Nanobody substitutions against a PARP-type domain-containing protein

The target is a PARP-type domain-containing protein from Candidatus Rokubacteria bacterium.

Target sequence (possibly one domain of the protein): MRLACVRSPVATCEATMNQESLRLLIRHKIQDGRLPHDSLTRVWSTASDGETCDACDTILAKDQMLMEGMTLAPGRKPLQLHVRCFQVWDHERRTA

Starting nanobody (numbered sequentially along the chain): ELQLVESGGGLVQAGGSLTVSCAASGFTFSIYFMGWSRQAPGKERELVAMIFSDGSTFYADTVEGRFTISRDNAKNTLYLQMNSLKPEDTAMYYCVAAKEGPYGLISLSSAYWGQGTQVTVSG

The two are predicted to dock like this:
């Protein structure tokens, strides 16, 4: 979290997180149910408008590529992630 | 200056196979995130497959096991091999490329999109 978040646009804090720390955070969230383990019914991308990433809990900067996915659970909001967080989530859910 | 041109679409019978291609010009191919999206009539656009600069891939569950994304850096060409096609795969297929930035950030304003190639699956 340190230097880059203070001086840079705050929504880029995810970019400065240690890769191993991000992987472990995502793995833990899958294990405790905060992120889905199973497939998404639909995946798409759009320009972000200040959403909070469900994986790393930091804000996506305006105009960043936001990955969205529908879950099977009725009434749940779409999963919303940075592209990199989405990639890590997909890998961790398949190997857990 | 950067251009993406899709080709290879067409009409194919259910259960058949088709390869669509995306030719890229004006950039160094190996440092880009690339992918395929599709949009069926009356439906919203969805991502189908992605390939990252490190070679790792993602597939939507609806196509996993049937579709294979690959790239040829020497030819600056992205491919999507589609097997076991179903009528629900009928859509306009779009190529996308975005430069992978420092710290893994990808800005939508740095993304390039092709014009699309139509795939129609009958049966």
């Amino acid at each position: 979290m340190r230097l880059a978040c203070v001086r840079s646009p705050v929504a880029t804090c995810e970019a400065t997180m240690n890769q191993e720390s991000l992987r472990l955070l995502i793995r833990h969230k899958i294990q405790d149910g905060r992120l889905p383990h199973d497939s998404l019914t639909r995946v798409w991308s759009t320009a972000s408008d200040g959403e909070t990433c469900d994986a790393c809990d930091t804000i996506l900067a305006k105009d960043q590529m936001l990955m969205e996915g529908m879950t099977l659970a009725p009434g749940r909001k779409p999963l919303q992630l940075h592209v990199r967080c989405f990639q890590v989530w997909d890998h961790e859910r398949r190997t857990a | 200056e950067l251009q993406l041109v899709e080709s290879g679409g067409g009409l194919v019978q259910a259960g058949g196979s088709l390869t669509v291609s995306c030719a890229a010009s004006g950039f160094t191919f190996s440092i880009y995130f690339m992918g395929w999206s599709r949009q069926a009539p009356g439906k919203e656009r969805e991502l189908v497959a992605m390939i990252f600069s490190d070679g790792s891939t993602f597939y939507a569950d609806t196509v996993e096991g049937r579709f294979t994304i690959s790239r040829d850096n020497a030819k600056n060409t992205l491919y999507l091999q589609m097997n076991s096609l179903k009528p629900e795969d009928t859509a306009m297929y779009y190529c996308v490329a975005a430069k992978e930035g420092p710290y893994g950030l990808i800005s939508l304003s740095s993304a390039y999109w092709g014009q699309g190639t139509q795939v129609t699956v009958s049966g």

All structures and binding outcomes described here come from computation, not from measurement.

1. L108P changes a CDR3 leucine that lies against target A47, D63 and M65 and shares a backbone hydrogen bond with D63. The variant ranks worse than the starting design, which remains the running best. The model cannot place it reliably on the target. Proline has no amide hydrogen and restricts the backbone, so it probably disturbs that pairing while also giving up leucine's reach.

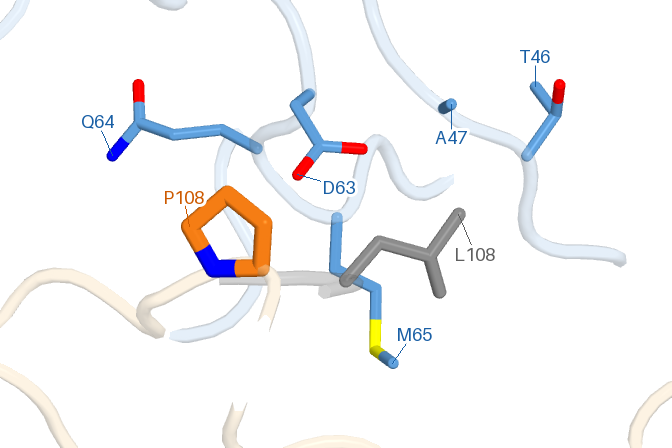
L108P overlaid on the earlier pose, with the old side chain gray, the new one orange, and target T46, A47, D63, Q64 and M65 blue. Here and below, any dashes link polar atoms that lie close in one sampled model; the text goes by what most predictions agree on, which may be fewer bonds.

2. I106L alters a CDR3 residue that pairs its backbone with target M65 and touches both M65 and V83. Predicted affinity is lower, and no dependable binding mode emerges. The two side chains are the same size, which suggests that shape matters: isoleucine's beta branch may favor the extended backbone used for pairing.

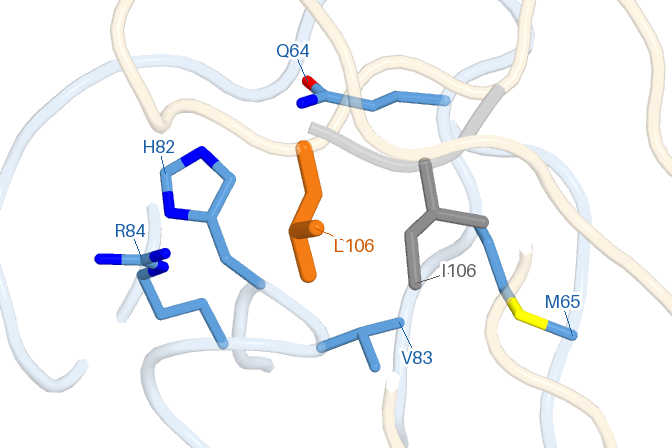
I106L with target Q64, M65, H82, V83 and R84.

3. F58M replaces a CDR2 ring that rests on target V43, F86 and D90. By the model, this variant is far less likely to bind, and its placement is uncertain. Methionine is hydrophobic, but its flexible chain may be a poor substitute for a flat ring against target F86.

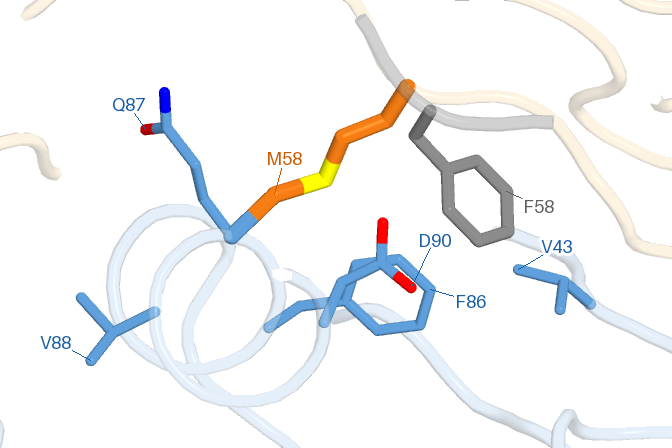
F58M with target V43, F86, Q87 and D90.

4. F58V puts valine at the same contact with target V43, F86 and D90. It ranks far worse, with no convincing complex. Valine is probably too short to span the patch, and the two substitutions together suggest that hydrophobicity alone is not enough here.

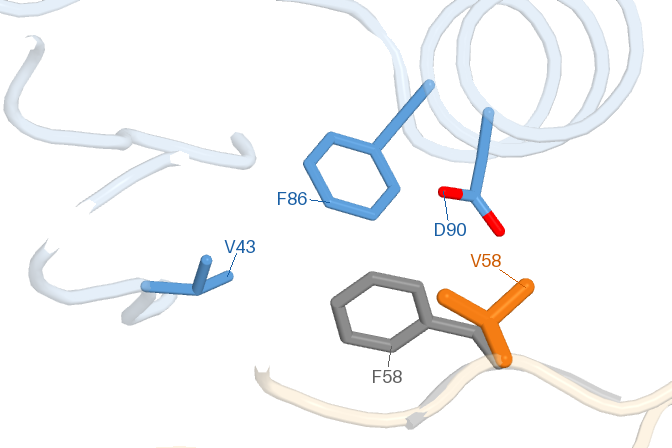
F58V overlaid on the earlier pose, with target V43, F86 and D90.

5. M50F changes a CDR2 methionine that touches target M67 and F86. The variant ranks better and becomes the running best. F50 contacts target M67, V83 and Q87, and its rigid ring may better fill the space between strand and helix. Binder F52 and S56 also gain contacts with target R84. There are apparent costs: binder E44 and L47 lose some packing, and binder D61 comes near the like-charged target D90.

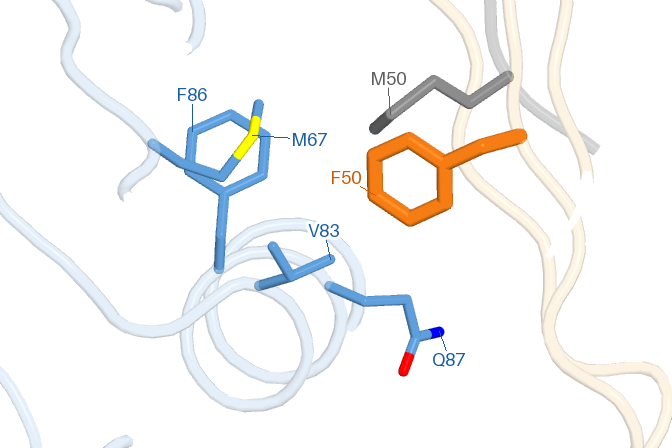
M50F with target M67, V83, F86 and Q87.

6. Y103H, made on the M50F background, replaces a CDR3 tyrosine that leans on target A15. Predicted affinity is about the same, and the substitution is not kept. Histidine only grazes target R84, so the tyrosine's contact seems to contribute little.

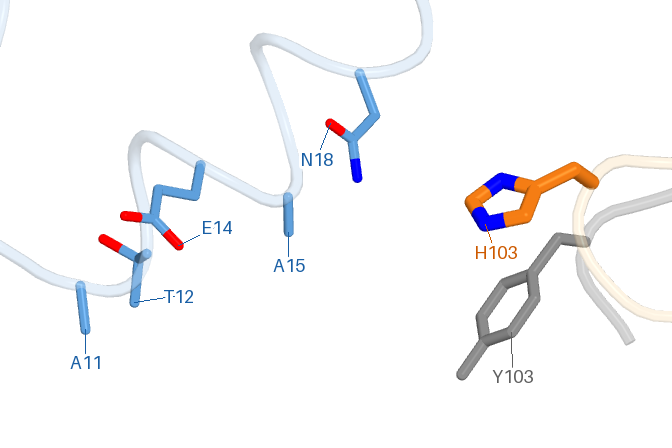
Y103H with target A11, T12, E14, A15 and N18.

7. Y103I trades the same ring on target A15 for a branched aliphatic chain. The change is predicted to be harmless but offers no gain, so tyrosine stays. Isoleucine makes only glancing contact with target M17 and R84, suggesting that this position does not need a ring.

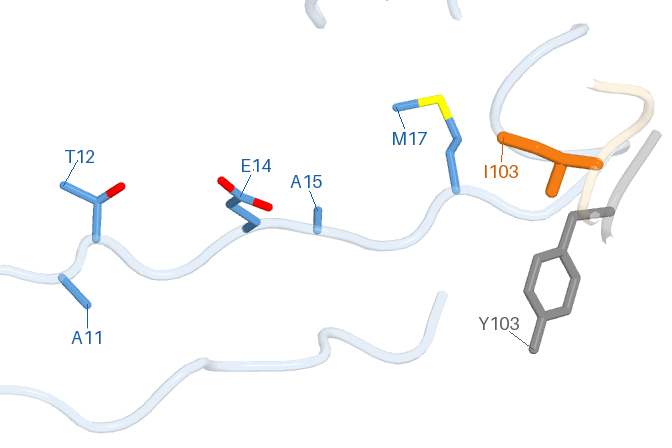
Y103I with target A11, T12, E14, A15 and M17.

8. S56L replaces a CDR2 serine that hydrogen bonds to target R84. This substitution is predicted to be harmful. Leucine settles against target Q87 instead, and that packing probably does not repay the lost hydrogen bond on this polar stretch of helix.

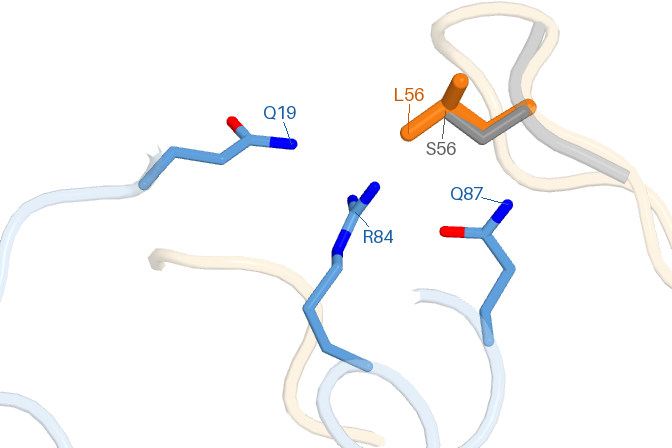
S56L with target Q19, R84 and Q87.

9. Y103L returns to the tyrosine on target A15. The ranking is essentially unchanged, and the running best stands. Leucine contacts target M17, and binder D54 gains a hydrogen bond to target Q19. Meanwhile, binder E44 loses its salt bridge to target R42, and binder D61 and E64 also give up contacts. These shifts may roughly cancel.

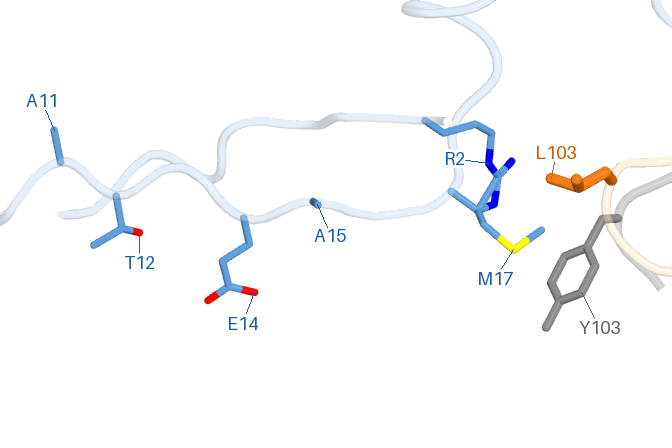
Y103L with target R2, A11, T12, E14, A15 and M17.

10. F50Y adds a hydroxyl to the ring lying against target M67, V83 and Q87. Predicted affinity is far lower than for the running best, and the model finds no trustworthy pose. Since the site accepts methionine and phenylalanine, the hydroxyl probably either crowds it or is buried without a partner.

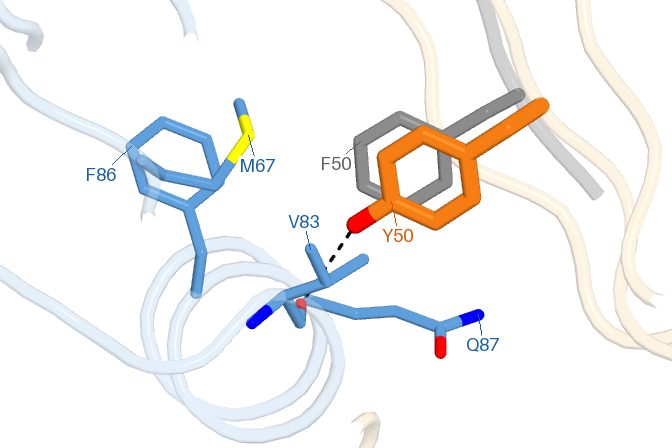
F50Y with target M67, V83, F86 and Q87.

11. I106A trims the CDR3 side chain that touches target M65 and V83. The variant ranks worse and has no well-defined placement. Alanine can still make backbone hydrogen bonds, so this result, together with I106L, points to a need for both the bulk and the shape of isoleucine.

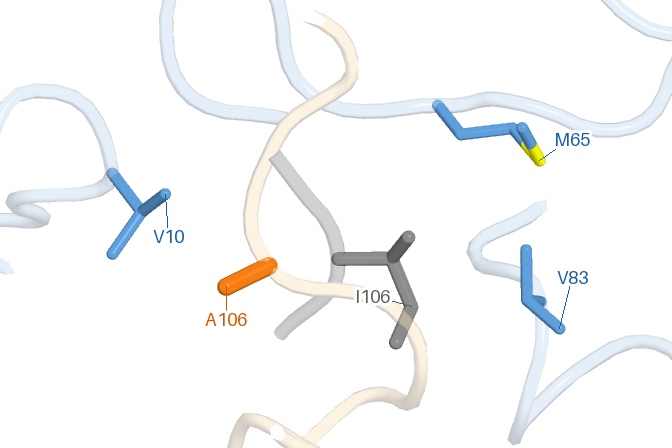
I106A with target V10, M65 and V83.

12. F52Y adds a hydroxyl to the CDR2 ring that covers target V83, R84 and Q87. The model rates it less likely to bind. Tyrosine keeps V83 and Q87 but loses R84. Binder D54 also loses its salt bridge to that arginine, and binder F50 comes away from target V83 and Q87. The hydroxyl may shift CDR2 along the helix, at a cost that new contacts from binder L47 and S56 do not cover.

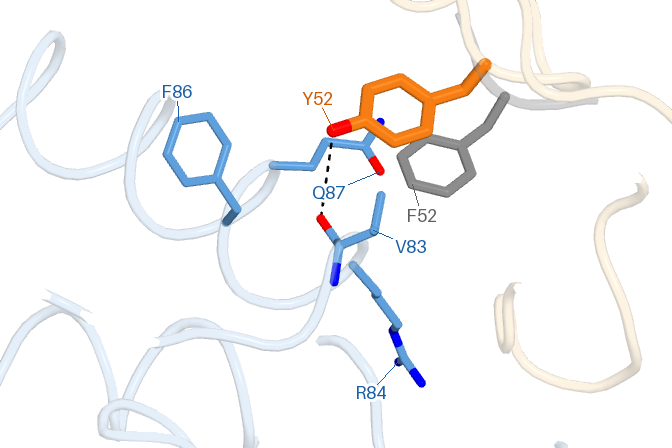
F52Y with target V83, R84, F86 and Q87.

13. K99I changes a CDR3 lysine that has no persistent contact with the target. It ranks far worse, and the modelled complex is unreliable. Interface contacts do not explain this, though the lysine might support the loop's conformation.

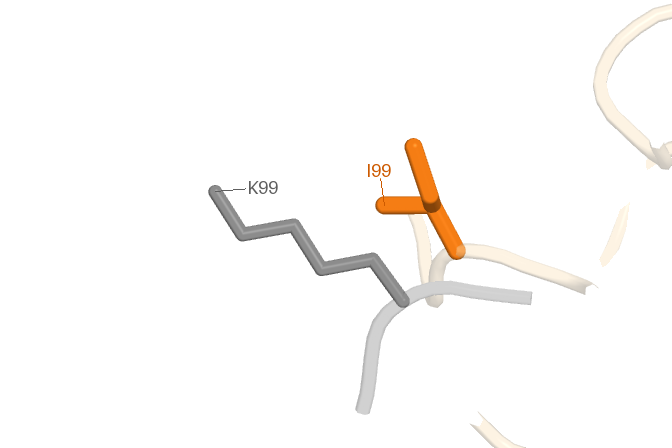
K99I overlaid on the earlier pose, with no target residue near enough to draw.

14. L108F enlarges the leucine that now touches target A47, Q64 and M65 and pairs its backbone with D63. Predicted affinity is far higher, making M50F/L108F the running best. Phenylalanine keeps the backbone bond and lies across target S45, T46, A47 and M65, so the likely benefit is broader coverage of both strands. Binder E44, L47 and S56 gain packing too, while binder D61 loses a hydrogen bond to target S39.

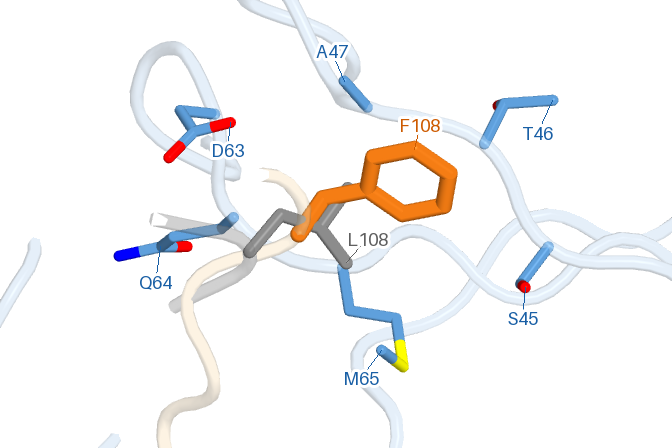
L108F with target S45, T46, A47, D63, Q64 and M65.

15. S107R replaces a CDR3 serine that hydrogen bonds to target D63. It ranks about level with the running best and is not carried forward. Arginine forms a salt bridge with D63, while binder L105 loses contact with target Q64. Exchanging one polar interaction for another apparently brings little net benefit.

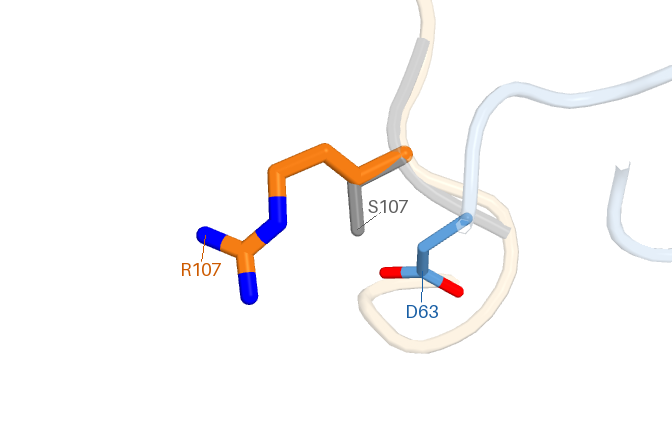
S107R with target D63.

16. T57H changes a CDR2 threonine that makes a backbone hydrogen bond to target Q87. The substitution is predicted to be helpful and joins the running best. Histidine only brushes target Q87 and D90, so its direct contacts do not account for the gain.

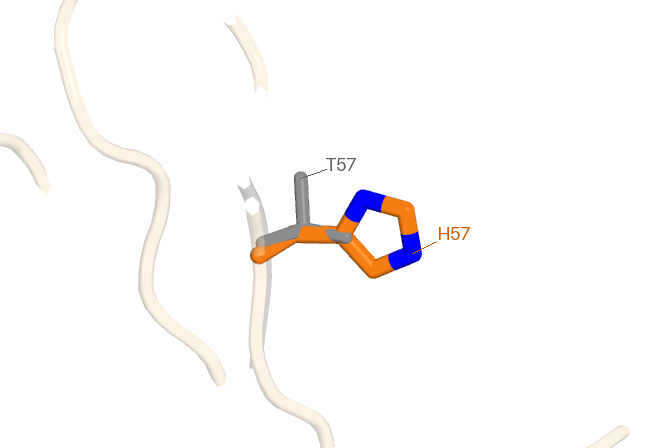
T57H, with no target residue near enough to draw.

The best design overall is M50F/T57H/L108F. It ranks far better than the start, and its interface is modelled with confidence.

Final sequence: ELQLVESGGGLVQAGGSLTVSCAASGFTFSIYFMGWSRQAPGKERELVAFIFSDGSHFYADTVEGRFTISRDNAKNTLYLQMNSLKPEDTAMYYCVAAKEGPYGLISFSSAYWGQGTQVTVSG

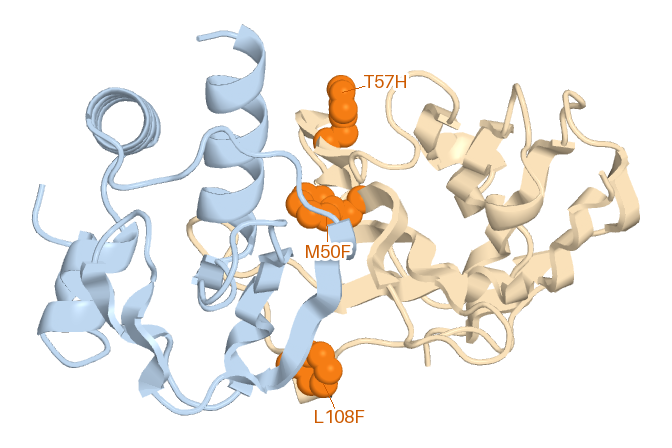
The final complex, with the target pale blue, the binder pale orange, and binder F50, H57 and F108 as orange spheres.

Against this target, the predictions favor phenylalanine at binder positions 50, 52 and 58. Together these rings cover the target helix from V83 to D90 and the neighboring strand residues V43 and M67. In CDR3, they favor isoleucine at 106 and phenylalanine at 108, with backbones free to pair with target M65 and D63. Binder L47 adds a similar pairing with target V43.

Around this core, the model prefers serine to leucine at binder 56 and, for unclear reasons, histidine to threonine at 57. Binder E44, D54 and D61 form salt bridges with target R42, R84 and the R93 and R94 pair, respectively, so acidic side chains look suitable there, although no variant tests them. Binder 103 tolerates several side chains, and 107 accepts serine or arginine.

The predictions argue against tyrosine at binder 50 or 52, removing the ring at 58, reshaping or shortening I106, and proline at 108. They also favor keeping binder K99 over isoleucine, even though that lysine has no steady contact with the target.